How does a binder grip a surface made mostly of loops, where greasy side chains lie among exposed backbone groups and charges of both signs? That is the problem this site on a rhodanese domain-containing protein from Caulobacteraceae poses for a nanobody. All structures and outcomes here are computed rather than measured.

Target sequence: MFSLFTVNNLTPADVKTGLDEGKIVLVDVREVGEHNAERIKGAVNVPLSKLETAKLPDAEGKTLVMHCQGGVRSAKAVTLCRKRGLIVDHHLAGGIGAWKASGLPTTR

Starting nanobody: QLQLVESGGGLVQAGGSMRLSCAASRNVANDFMGWHRQAPGKQRELVAKILGTQTLYADSVKGRFTISRDNTKNTVYLQMNSLKVEDTAVYYCAAVILETSEEYWGQGTQVTVSS

Co-folded model of the target and the binder:
Amino acid sequence: MFSLFTVNNLTPADVKTGLDEGKIVLVDVREVGEHNAERIKGAVNVPLSKLETAKLPDAEGKTLVMHCQGGVRSAKAVTLCRKRGLIVDHHLAGGIGAWKASGLPTTR
Amino acid sequence: QLQLVESGGGLVQAGGSMRLSCAASRNVANDFMGWHRQAPGKQRELVAKILGTQTLYADSVKGRFTISRDNTKNTVYLQMNSLKVEDTAVYYCAAVILETSEEYWGQGTQVTVSS
Repeated sequence: MFSLFTVNNLTPADVKTGLDEGKIVLVDVREVGEHNAERIKGAVNVPLSKLETAKLPDAEGKTLVMHCQGGVRSAKAVTLCRKRGLIVDHHLAGGIGAWKASGLPTTR
Repeated sequence: QLQLVESGGGLVQAGGSMRLSCAASRNVANDFMGWHRQAPGKQRELVAKILGTQTLYADSVKGRFTISRDNTKNTVYLQMNSLKVEDTAVYYCAAVILETSEEYWGQGTQVTVSS
């Protein structure tokens, strides 16, 4: 948040706090099948494969946070959104994998 | 290669206004542009950035400062209103080329706000 190009690698705790406080909009860039099988409650699914043209959820002053399974696709999502002229600066490091390893719940 | 040249700094009384300009030597319409500042004894901090039509501001300047760009002149501006002594700093223009991740910085322009 303190430079033009910084990508903030949020921990599962950071994301949980942000969701609980209503301060973030979490975007799952995994494919629909992955999202439907297991997801973080409240996450909006916008698959990376469709992200070049897909409409992102309106953050309305909240912080958009990208996530995927392990963090690789969500880092790519940040780059792709920026190329579209959208300021996206955050992703969940380690994705839903790290979320679960931290003992946080998921939804089927 | 990208050159950034700041102008517009100087001395201003508290409560006053000032506009900084940053001219880029080539087209940067699709890249990050922004302003950082460094006050004496402090770390350089982001003031404002712009990408496409989207902007983001540091909390300390929200409502008082406005970043804008004129892509026909390859120029980004920082309009600073309601200036405070705490805004005294060297202001640096910066660009990040999204394709290459290369960062470029201007040489800085001093802004001094007197009480």

Numbering is sequential along each chain, without an antibody scheme. The target offers loop residues F2 to F5, G85 to I87 and D89, along with helical R82 and K83. Each step makes a replacement in the reference, the best nanobody so far, and is judged against it.

Q: What does S101R do in the binder's CDR3?

A: It ranks better and becomes the reference. Serine and arginine both lie against target F5, so the partner is unchanged. The longer side chain may cover more of the aromatic ring.

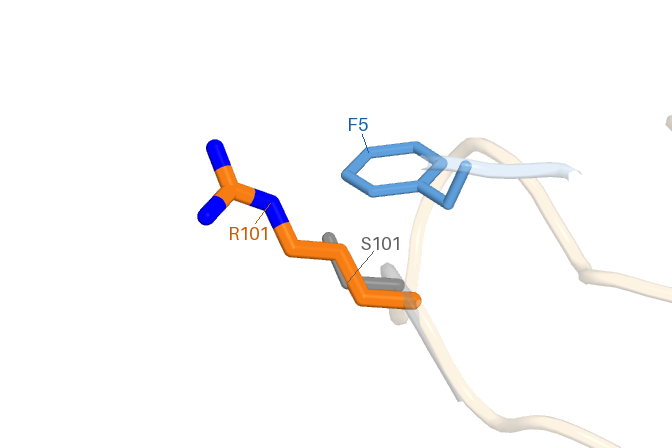
S101R beside target F5, with the old side chain in gray, the new one in orange and the target in blue. These views use one predicted model apiece and draw its polar contacts as dashes; some don't hold up in repeat predictions, and the text doesn't count them.

Q: How does L98F, also in CDR3, fare?

A: Predicted affinity is far lower, and leucine stays. L98 rests against target F5 and R82, whereas the variant cannot be placed reliably on the target. A rigid ring may be too bulky here.

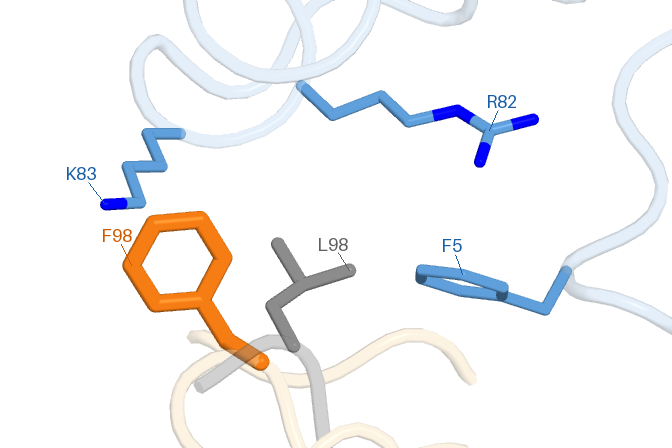
L98F laid onto the earlier design's pose, with target F5, R82 and K83.

Q: What follows from F32A in CDR1?

A: It ranks far worse and is dropped. The binder's F32 spans target L4, F5 and R82, joining separate stretches of the site. With alanine, no convincing binding mode emerges, presumably because a methyl group cannot bridge that distance.

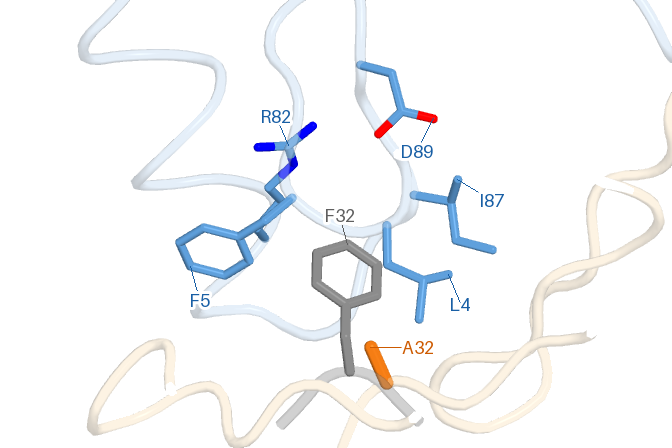
F32A with target L4, F5, R82, I87 and D89.

Q: And K49R, exchanging one positive side chain for another in CDR2?

A: This is computed to be strongly unfavorable, so lysine remains. K49 touches target L4 and I87, hydrogen-bonds to the L4 backbone and forms a salt bridge with D89, all close to the target's positive R82. Arginine leaves the complex uncertain. Its broader charged group may fit poorly between those charges.

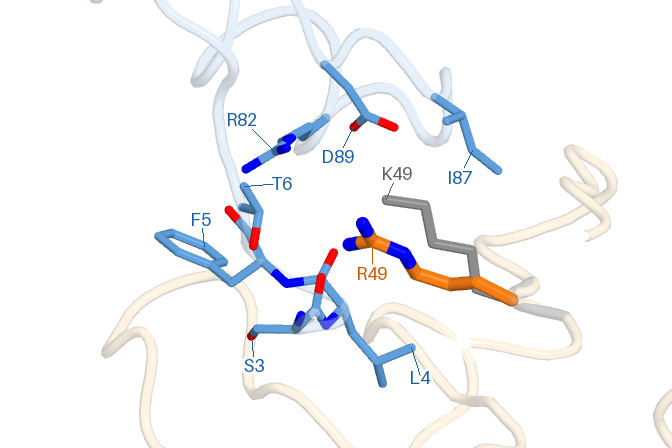
K49R overlaid on the earlier pose, with target residues including L4, R82, I87 and D89.

Q: What happens with L56R in CDR2?

A: Predicted affinity is higher, and R56 joins R101 in the reference. Leucine simply leans on target I87. Arginine keeps that contact and adds a hydrogen bond to the I87 backbone, while the binder's F32 now reaches I87 too. A hydrocarbon stem with a donor at its tip seems suited to a hydrophobic residue whose backbone is accessible.

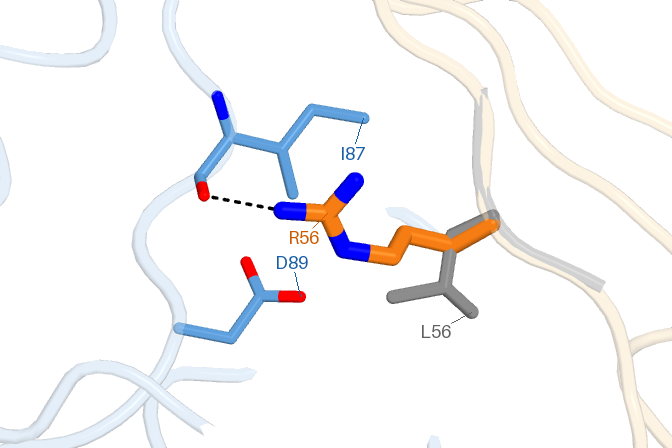
L56R with target I87 and D89.

Q: How does F32W, a larger aromatic in CDR1, compare?

A: It is far inferior by the score, and phenylalanine is kept. F32 now nestles among target L4, F5, R82 and I87, while tryptophan yields no dependable arrangement. Together with alanine, this suggests a space sized for phenylalanine.

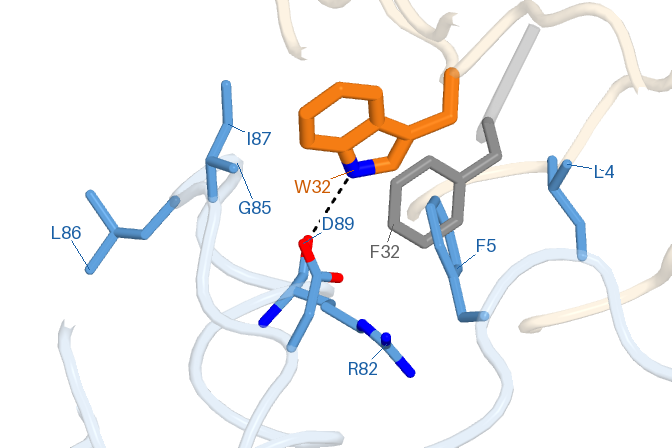
F32W amid target residues including L4, F5, R82 and I87.

Q: What does L51R bring to CDR2?

A: It ranks worse and is set aside. Leucine contacts target R82, G85 and I87. Arginine retains G85 and I87 and hydrogen-bonds to the G85 backbone, but leaves R82, and the nanobody shifts. The binder's F32 and Q54 gain contacts around target G85, yet F32 loses target L4, binder L98 loses target F5, and binder R56 loses its backbone bond. Those losses appear to outweigh the gains.

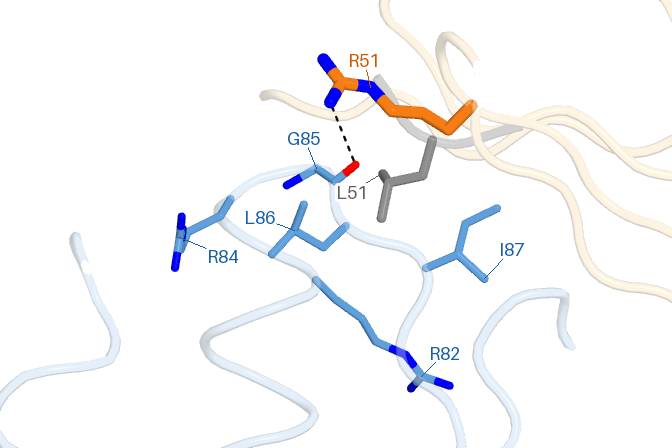
L51R with target R82, R84, G85, L86 and I87.

Q: Where does R56I, in the same loop, rank?

A: It ranks far worse, so arginine stays. Isoleucine's side chain cannot make the hydrogen bond that R56 gives to the target's I87 backbone. That loss, perhaps with its branched shape, may be responsible, though there is no trustworthy structure to check.

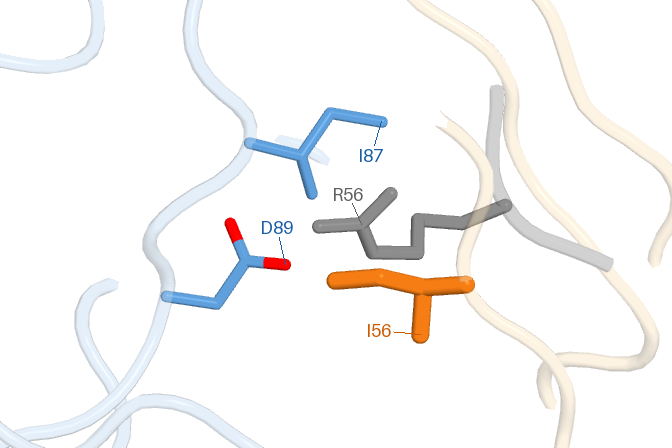
R56I with target I87 and D89.

Q: What comes of L98Q, placing an amide in CDR3?

A: Predicted affinity is far higher, and Q98 enters the reference alongside R56 and R101. Leucine touched target F5 and R82. Glutamine gives up F5 but stays against R82 and hydrogen-bonds to its backbone. Elsewhere, binder L46 meets target S3, and binder K49 gains contact with target F2 and a bond to the S3 backbone, while binder F32 releases target I87. A flexible donor seems to suit this spot more than leucine or phenylalanine does.

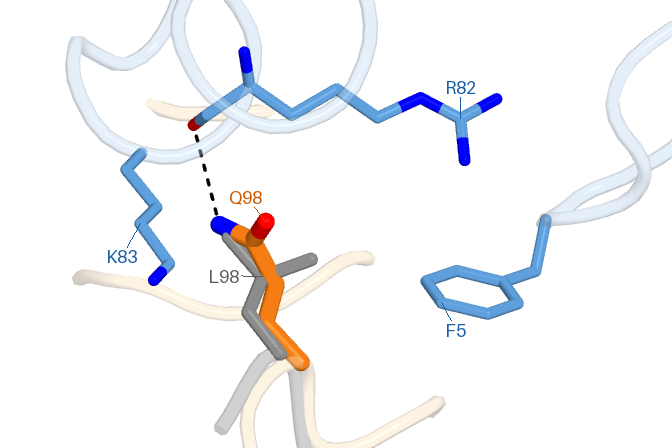
L98Q with target F5, R82 and K83.

Q: What about G34Y in CDR1?

A: It is computed to be highly unfavorable, and glycine is retained. G34 only grazes target L4, and with tyrosine the nanobody finds no clear placement. There is probably too little room for a ring, despite the sparse contact.

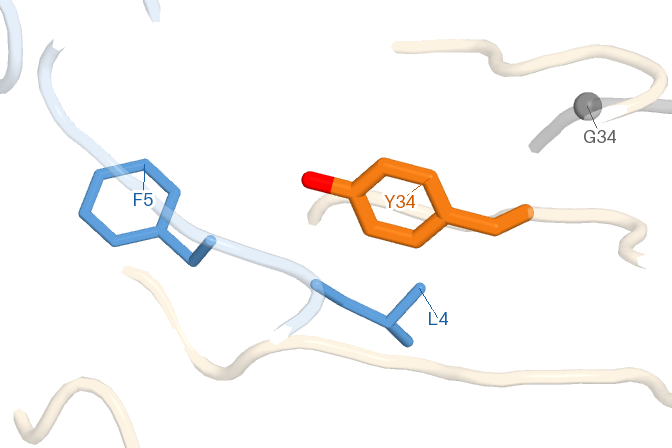
G34Y with target L4 and F5.

Q: How does L51I, a swap of isomers in CDR2, turn out?

A: The variant is far inferior by the score and is discarded. Leucine's fit against target R82, G85 and I87 gives way to an uncertain complex. Since size and hydrophobicity hardly change, the position of the branch is the likely cause.

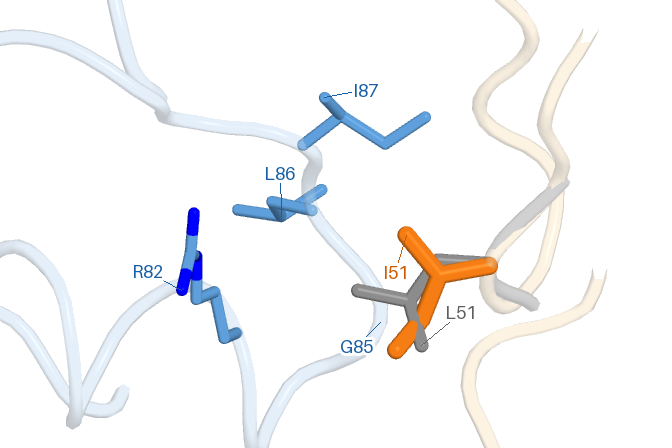
L51I laid onto the earlier pose, with target R82, G85, L86 and I87.

Q: What is the effect of V96Y in CDR3?

A: Predicted affinity is lower, so valine remains. Both side chains contact target L4 and F5. With tyrosine, however, the binder's F32 and R101 lose F5 while its E103 gains it. The larger residue seems to disturb how its neighbors enclose that ring.

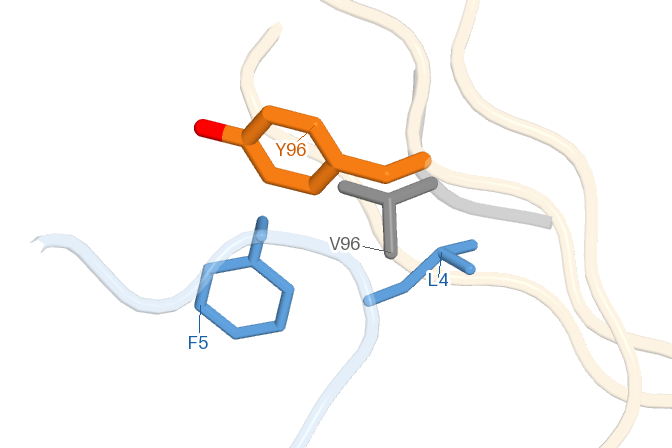
V96Y with target L4 and F5.

Q: How does R101N, in the same loop, fare?

A: It ranks far worse and is not kept. Arginine lies against target F5, whereas asparagine has no consistent partner. Binder L46 also loses target S3 and L4, and binder K49 loses target F2, although binder R44 picks up target M1. The hold on the target's N-terminal stretch appears to loosen.

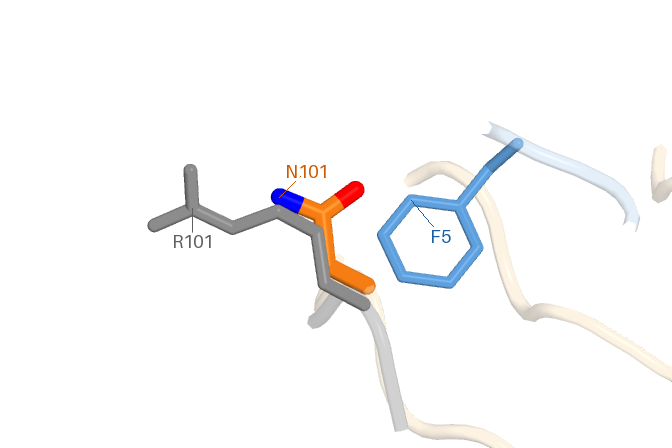
R101N with target F5.

Q: And R101Q, with an amide one carbon longer?

A: It is computed to be strongly unfavorable, leaving arginine in place. The reference's contact with target F5 cannot be followed into the variant, whose binding geometry is unresolved. As serine and both amides trail arginine, its reach or its positive charge near the ring may matter.

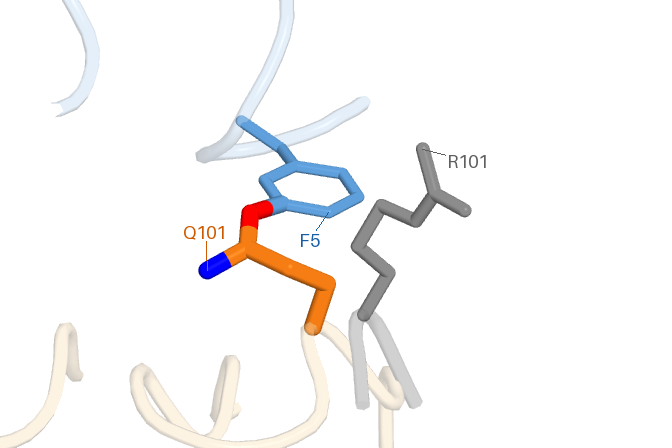
R101Q with target F5.

Q: What does L51N, placing an amide in CDR2, do?

A: Predicted affinity is much lower, and L51 stays. No reliable complex shows asparagine taking over leucine's contacts with target R82, G85 and I87. Read with arginine and isoleucine, this suggests that both leucine's shape and its nonpolar surface count.

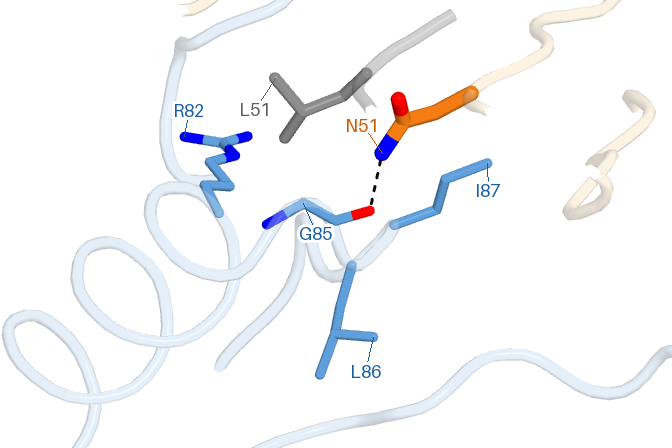
L51N with target R82, G85, L86 and I87.

Q: What happens when Q54N shortens a side chain in CDR2?

A: It is inferior by the score, so glutamine is kept. Both residues touch target I87 and hydrogen-bond to its backbone, but only glutamine also reaches target L86. That lost contact plausibly explains the difference.

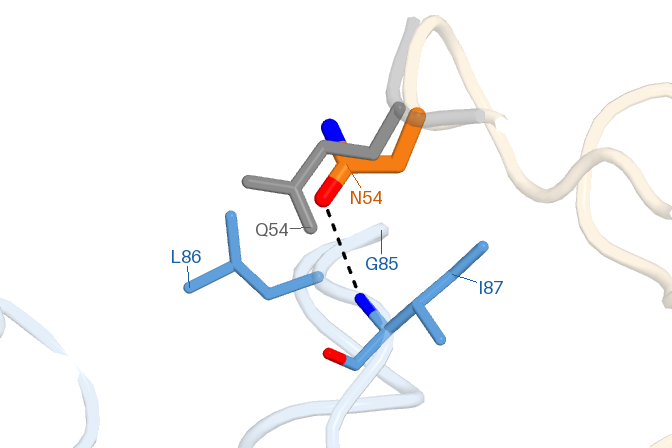
Q54N with target G85, L86 and I87.

The best design of the series carries L56R/L98Q/S101R. It ranks far better than the start, and its interface is predicted with confidence.

Final sequence: QLQLVESGGGLVQAGGSMRLSCAASRNVANDFMGWHRQAPGKQRELVAKILGTQTRYADSVKGRFTISRDNTKNTVYLQMNSLKVEDTAVYYCAAVIQETREEYWGQGTQVTVSS

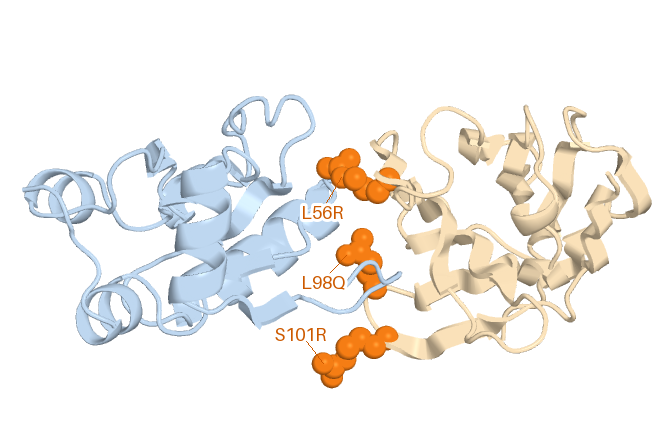
The whole final complex, with the target in pale blue, the binder in pale orange and the side chains that differ from the start as orange spheres.

For this target, the predictions favor a closely fitted hydrophobic center. The binder's F32 and V96 cover target L4 and F5, its framework H36 and L46 add contact with L4, and its L51 lies against target R82, G85 and I87.

Around that center, they favor long polar side chains that both pack and bond to backbone: binder Q54 and R56 at target I87, Q98 at target R82, and K49 at target S3 and L4, with a salt bridge to target D89. Arginine is preferred at binder position 101, beside target F5. The predictions argue against larger aromatics at binder positions 32, 34, 96 and 98, and against shorter side chains at 32, 54, 56 and 101. They also disfavor K49R and L51I, a warning against assuming that similar chemistry means a similar fit.